Student: The target is a bacterial sulfofructose kinase, possibly just one domain of it: MVVDVLCVGHACYDLAFFVPHHPAPDEKIFSKELVLAGGGPAANAAVAVCRLGGTASFLGYLGKDPFGERHARELEEEGVETSLLVHGEAPTPLAVSLVKPLGGQP

The starting design is a 63-residue minibinder: MSERKEEVKRRLERLAERLAERGHDYIFRFNGDRITVFDINSGSMWIISIEDFIKLLEEEESN

Computed backbone of the complex, before any changes:
């Protein structure tokens, strides 16, 4: 395997919940929309290299769950070399964001 | 030069597992006999020779 760039670090699956406000402790609220995307700074760097016409490999960890499978497929679709990915029994890391409307106040 | 690249790659894989466990994100760019190392989290960047990089990897393994 020969690549221009090796990106090493976290892969996570990003869940952005669009909410009317940030909840208080123990408050239950409902999101209006959930956006899902593969993430992690090193994984994103690998994708960027490929989009710029270079070759990249990504070394990180993804679980054997639907999030991990989806992230790996997204990386492959972008042209990232994924043979170095570690697939294990622990769950794919998730990064959760609560996003409120622009100009909205708590 | 492919044999040195493969050895660096194997050693880098072992280092990378340790870095990933600690939450560190790095980019390694291979350009001839040099490697550019970029720490995504801090924005720090430095350049080392492949030979010096191999020595650093050997020291990490012995610790």
């Amino acid at each position: 395997m020969v690549v221009d760039v090796l990106c090493v670090g976290h892969a996570c699956y990003d869940l952005a919940f669009f909410v009317p406000h940030h909840p208080a402790p123990d408050e239950k609220i409902f999101s209006k929309e959930l956006v899902l995307a593969g993430g992690g700074p090193a994984a994103n760097a690998a994708v960027a290299v490929c989009r710029l016409g270079g070759t990249a490999s990504f070394l990180g960890y993804l679980g054997k769950d639907p999030f991990g499978e989806r992230h790996a497929r997204e990386l492959e679709e972008e042209g990232v070399e994924t043979s170095l990915l570690v697939h294990g029994e622990a769950p794919t890391p998730l990064a959760v964001s609560l996003v409120k409307p622009l100009g909205g106040q708590p | 030069m492919s044999e040195r690249k493969e050895e660096v790659k194997r050693r880098l894989e072992r280092l990378a597992e340790r870095l990933a466990e600690r939450g560190h994100d790095y980019i390694f760019r291979f350009n001839g006999d040099r490697i550019t190392v970029f720490d995504i989290n801090s924005g720090s960047m430095w350049i080392i020779s492949i030979e010096d990089f191999i020595k650093l990897l050997e020291e990490e393994e012995s610790n």

Tutor: All structures and binding effects here are computed, not measured.

Student: Can the Ile27Leu + Phe28Tyr mutant out-bind the starting design, our initial template?

Tutor: No, it is predicted to fall far short. Both positions lie on the binder's first strand. In the template, Ile27 rests against target Cys7 and Ala45, while Phe28 hydrogen-bonds backbone to backbone with target Leu6 and covers Leu6 and Val8. The mutant cannot be placed reliably. Altered branching or a hydroxyl on a greasy surface could be responsible.

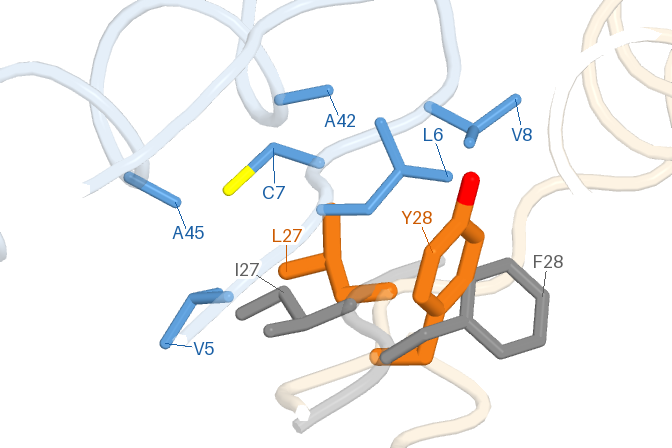
Ile27Leu + Phe28Tyr on the template's pose near target Leu6, Cys7, Val8 and Ala45, with old side chains gray, new ones orange and target residues blue. Throughout, dashed lines are the polar contacts of just the one model drawn; the text counts only contacts that most of the models share.

Student: Would the binder bind better or worse after Lys9Val + Asp25Asn?

Tutor: Much worse, the prediction says. Lys9, on the binder's first helix, leans on target Met1 and Leu84. Asp25, in a loop, hydrogen-bonds to the backbone of target His10 and meets Pro41 and Ala42. With no trustworthy arrangement for the mutant, neither replacement can be singled out.

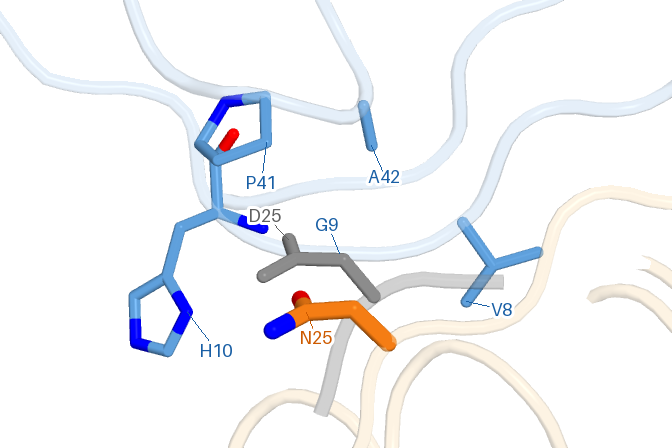
Asp25Asn on the template's pose, near target His10, Pro41 and Ala42.

Student: Is Phe28Glu + Ile40Gly a gain or a loss for binding?

Tutor: Seemingly a large loss, with no dependable binding position predicted. Glutamate would bring charge to target Leu6 and Val8, and glycine removes the loop side chain that covers target Pro41 and Ala42. Either could plausibly spoil a hydrophobic contact.

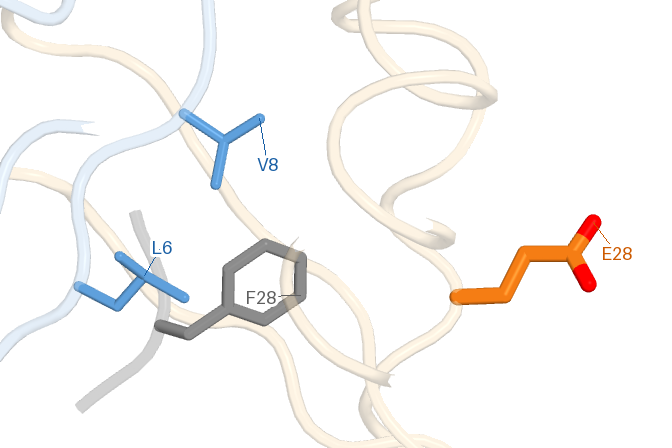
Phe28Glu on the template's pose, near target Leu6 and Val8.

Student: True or false: compared with the template, Asp25Ser + Phe30Leu changes binding very little.

Tutor: False; predicted binding deteriorates sharply, and the placement becomes uncertain. Phe30 pairs its backbone with target Asp4 and lays its ring against Leu6. Leucine offers less surface, and serine may be too short to reach the backbone of target His10, but their effects can't be separated.

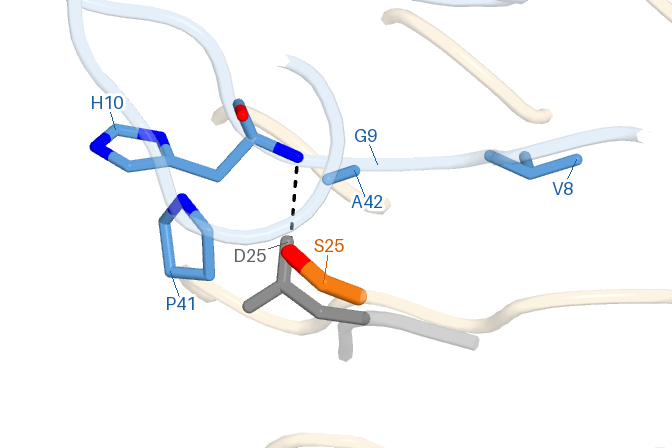
Asp25Ser near target His10, Pro41 and Ala42.

Student: Does binding get worse or better with Asp25Asn + Ile27Leu?

Tutor: Far worse, by prediction, and no convincing complex emerges. The loop's hold on target His10 or the strand's fit against Cys7 and Ala45 may be disturbed. Both replacements have appeared in earlier losing pairs, but neither alone.

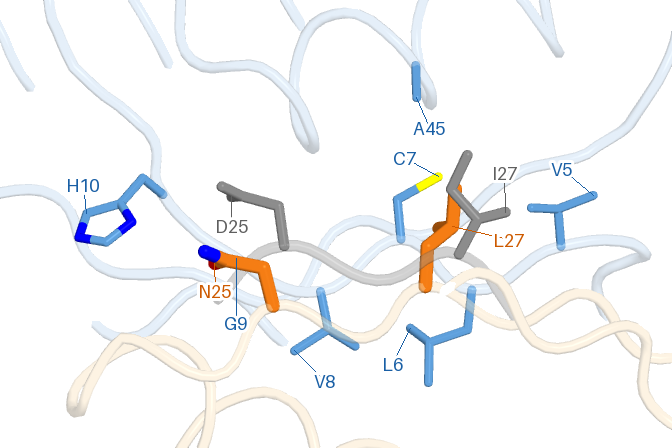
Ile27Leu + Asp25Asn on the template's pose, near target Cys7, His10 and Ala45.

Student: Tell me whether Glu13Gln affects how the binder binds.

Tutor: It doesn't appear to change predicted strength. This helix position loses its charge and moves its contact from target Leu84 to Val86. Binder Leu12 also reaches target Leu59, and binder Leu19 reaches Val8, without a clear benefit. The template stays.

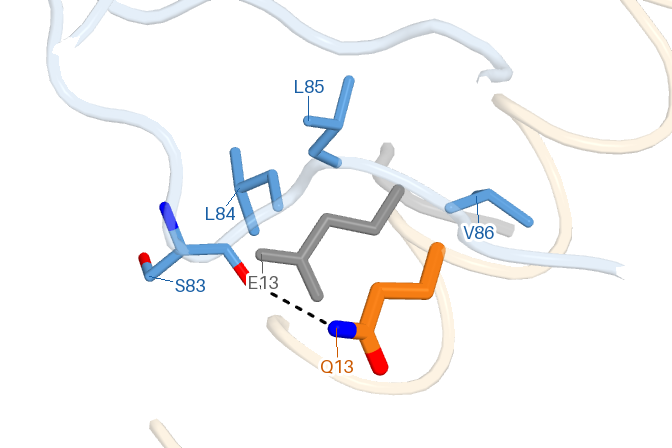
Glu13Gln near target Leu84 and Val86, with the old binder laid onto the new pose.

Student: Can Leu12Phe + Ile27Val out-bind the template?

Tutor: No, it ties in the prediction. On the helix, Phe12 meets target Leu6 as leucine does. The shorter Val27 keeps target Cys7 but loses Ala45, and binder Glu17 picks up target Leu59. Valine retains isoleucine's branching near the backbone, which may suit the strand.

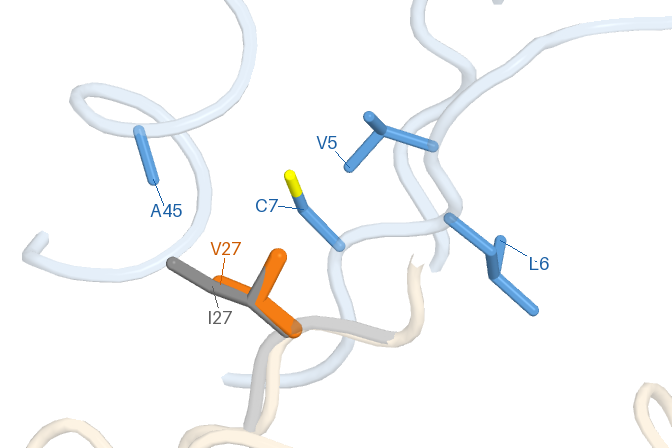
Ile27Val near target Cys7 and Ala45.

Student: Would binding be better or worse after Leu12Val?

Tutor: Neither; it is expected to be similar. The smaller side chain only grazes target Leu6, which suggests that this particular contact contributes little.

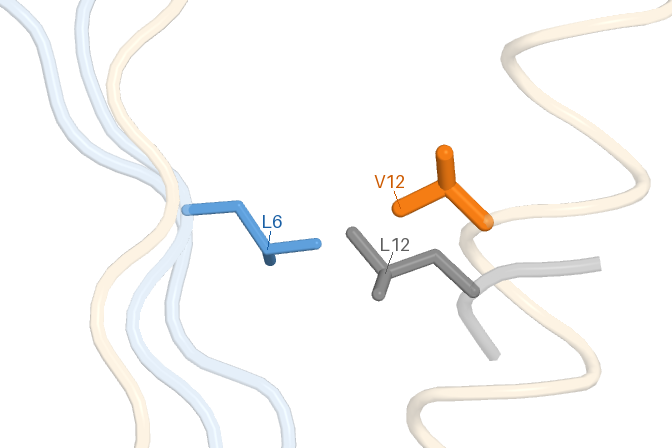
Leu12Val beside target Leu6.

Student: Is Gly23His + Arg29Asn a gain or a loss?

Tutor: A heavy predicted loss, leaving the binder's position in doubt. In the template, loop residue Gly23 brushes target His10, and strand residue Arg29 lies along target Val5. A side chain might strain the loop, or asparagine might support the strand poorly.

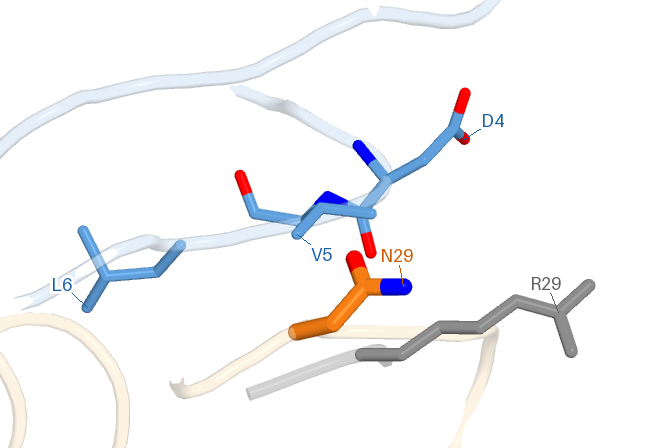
Arg29Asn on the template's pose, near target Asp4, Val5 and Leu6.

Student: True or false: Glu13Gln + Glu17Leu changes binding very little.

Tutor: False; predicted binding improves, and this becomes the template. On the helix, Leu17 settles against target Val86, which glutamate hardly reaches. Gln13 touches target Leu84 and Val86 and hydrogen-bonds to the backbone of Leu84 and Leu85. Binder Lys9 gains a hydrogen bond to target Ser83's backbone, while binder Leu12 and Leu19 meet target Leu84 and Val8, respectively. Since Glu13Gln alone ties, Leu17 seems to make the difference, perhaps by seating the helix so that glutamine can bond.

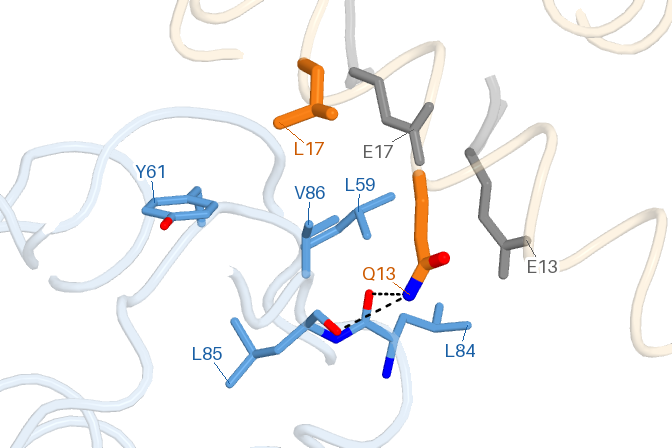
Glu13Gln + Glu17Leu near target Leu84, Leu85 and Val86.

Student: Does binding get worse or better with Gln13Leu + Ile40Leu?

Tutor: Much worse, most likely, going by the prediction. Leu13 touches target Leu59, but its side chain cannot form glutamine's hydrogen bonds. Binder Lys9 loses target Ser83 and Leu84, and binder Leu12 also loses Leu84. Leu40 keeps target Pro41 but not Ala42. Both helix and loop give up contacts, so the blame may be shared.

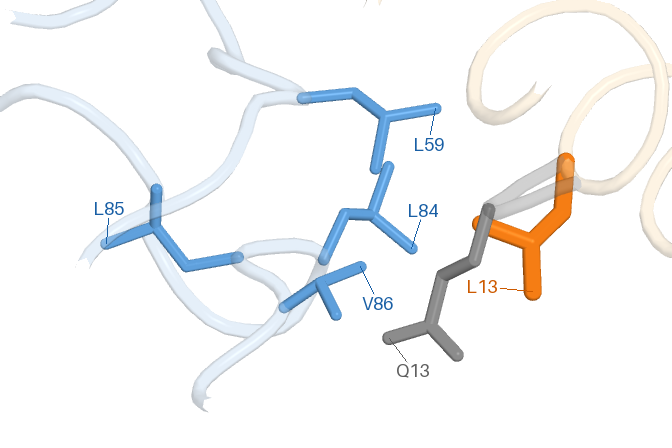
Gln13Leu near target Leu59, Leu84, Leu85 and Val86.

Student: Tell me whether Arg29Ala + Ile40Glu affects binding.

Tutor: It seems to: predicted binding weakens greatly, with no reliable placement. In this template Arg29 only skims target Asp4 and Val5, whereas Ile40 covers Pro41 and Ala42. A charge on that nonpolar patch is a reasonable suspect, though losing arginine could matter too.

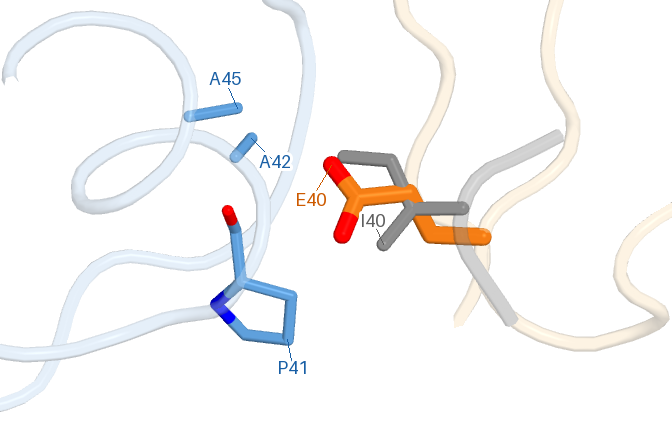
Ile40Glu near target Pro41, Ala42 and Ala45.

Student: Can Gly23Asp out-bind the template?

Tutor: No, it is predicted to fall far short. Aspartate, like glycine, makes only glancing contact with target His10, so the contacts don't explain it. The loop may need a backbone shape that glycine adopts easily, which would also fit the earlier loss involving histidine here.

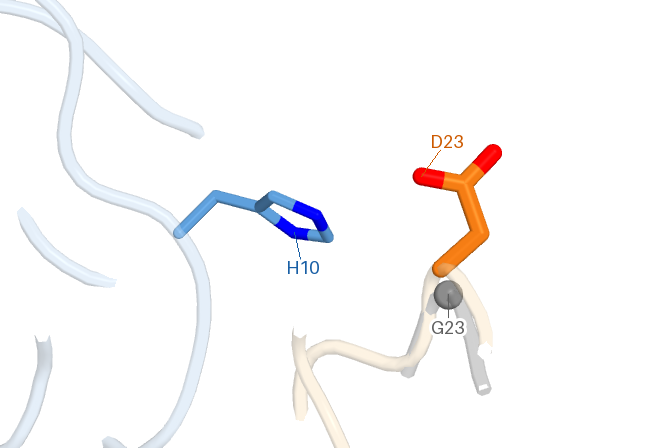
Gly23Asp beside target His10.

Student: Would binding be better or worse after Ile40Leu alone?

Tutor: Worse, apparently, in the prediction. Leucine keeps target Pro41 and Ala42 and even adds Ala45, so extra contact is no guarantee; isoleucine's shape may fit better. The drop is smaller than with Gln13Leu included, suggesting that losing glutamine has its own cost.

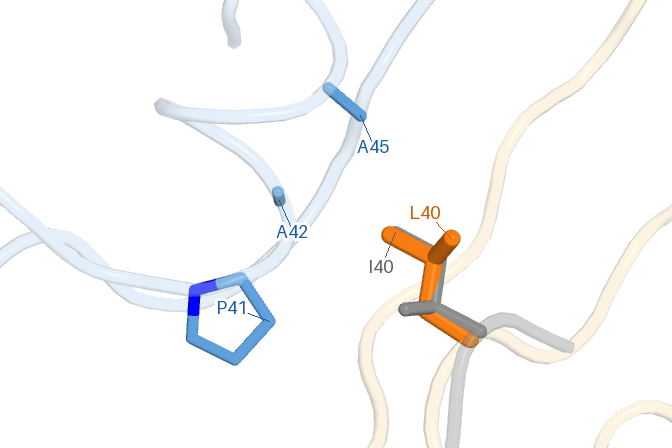
Ile40Leu near target Pro41, Ala42 and Ala45.

Student: Is Tyr26Phe a gain or a loss?

Tutor: Seemingly neither; the prediction is a wash. Either residue pairs with target Val8 through backbone hydrogen bonding, which doesn't need the hydroxyl. Tyrosine stays.

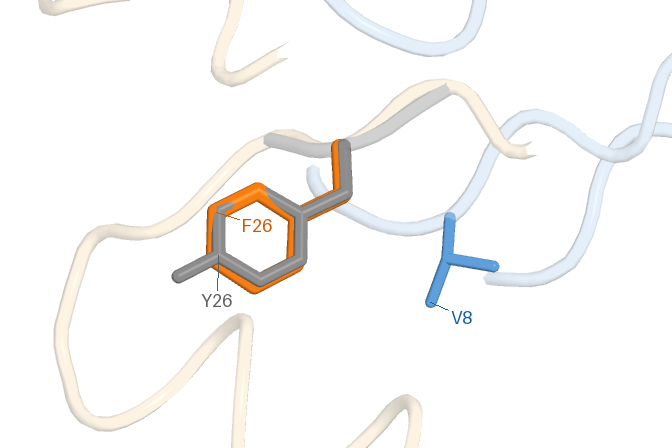
Tyr26Phe beside target Val8.

Student: True or false: Lys9Ile changes binding very little.

Tutor: False; computed binding improves, and Ile9 joins the template. It keeps target Leu84 while giving up lysine's hydrogen bond to Ser83. Along the binder's helix, Leu12 trades target Leu84 for Val8, Ala16 trades Leu59 for Gly60, and Gln13 gains Leu59 but loses its bond to Leu85. Isoleucine may suit this greasy surface better than lysine. The earlier loss involving Val9 shows that a nonpolar residue is no guarantee, though that mutant also alters position 25.

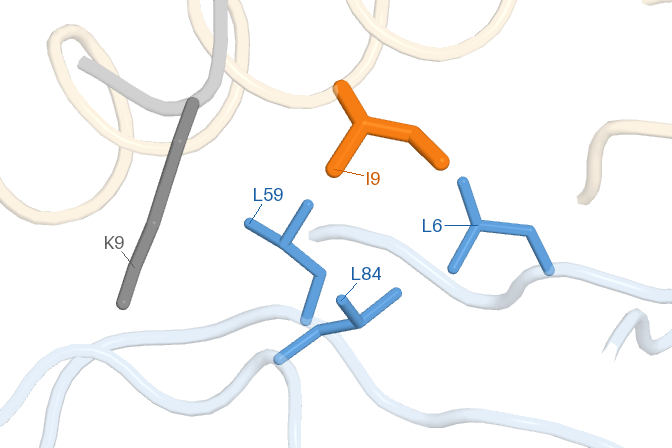
Lys9Ile near target Leu6, Leu59 and Leu84, with the old binder laid onto the new pose.

Student: Does binding get worse or better with Asp25Asn + Phe28Leu?

Tutor: Better, according to the prediction, so both are kept. Asn25 retains the hydrogen bond to target His10's backbone and still meets Pro41 and Ala42, though it no longer nestles against His10. Leu28 preserves the backbone pairing with target Leu6 and the contacts with Leu6 and Val8. Such similar contacts don't explain the gain, and neither replacement is isolated. Asp25Asn also appears in losing pairs on the original template, so its effect may depend on context, or its partners may cause those losses.

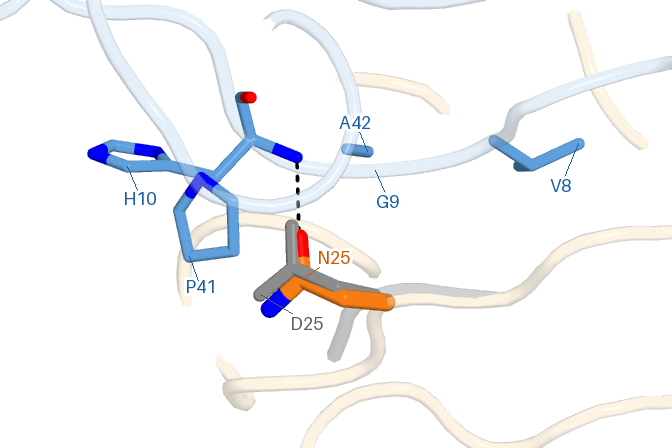
Asp25Asn near target His10, Pro41 and Ala42.

Student: Which design is best overall?

Tutor: That one, carrying Lys9Ile + Glu13Gln + Glu17Leu + Asp25Asn + Phe28Leu. It is predicted to bind far better than the start, with a confidently modelled interface: MSERKEEVIRRLQRLALRLAERGHNYILRFNGDRITVFDINSGSMWIISIEDFIKLLEEEESN

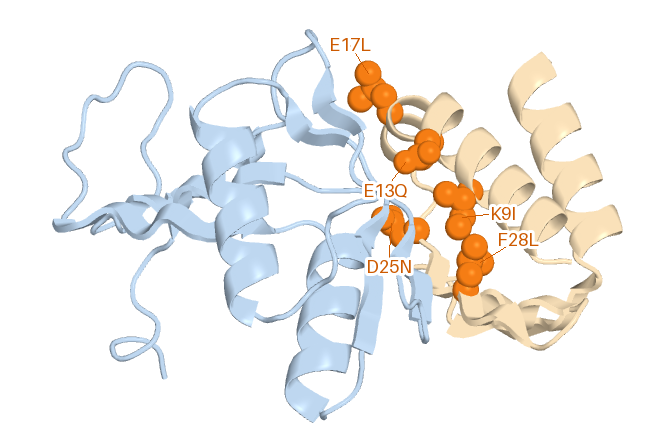
The final complex, with the target pale blue, the binder pale orange and side chains that differ from the start as orange spheres.

Student: What does this target want from a binder?

Tutor: The predictions favor a strand that pairs with the target's strand, with a largely hydrophobic helix alongside. Binder positions 26 and 28 supply backbone hydrogen bonds to target Val8 and Leu6. Tyrosine or phenylalanine serves at 26, while Ile27, Leu28 and Phe30 cover target Leu6, Cys7, Val8 and Ala45.

On the helix, they favor Ile9 against target Leu84, and Leu17, which ends up against target Tyr61. Between them, Gln13 offers an amide to the backbone of target Leu84. Position 12 tolerates several hydrophobic sizes, and small Ala16 and Ala20 sit close to the target.

In the loops, they favor glycine at 23, asparagine or aspartate at 25 to bond with target His10's backbone, and isoleucine at 40 over target Pro41 and Ala42.

The clearest things to avoid are Asp23 and Leu40, each predicted to weaken binding alone. Leu13, Leu27, tyrosine or glutamate at 28, glycine or glutamate at 40, and replacements of Arg29 or Phe30 also look unfavorable, but that evidence comes only from paired changes.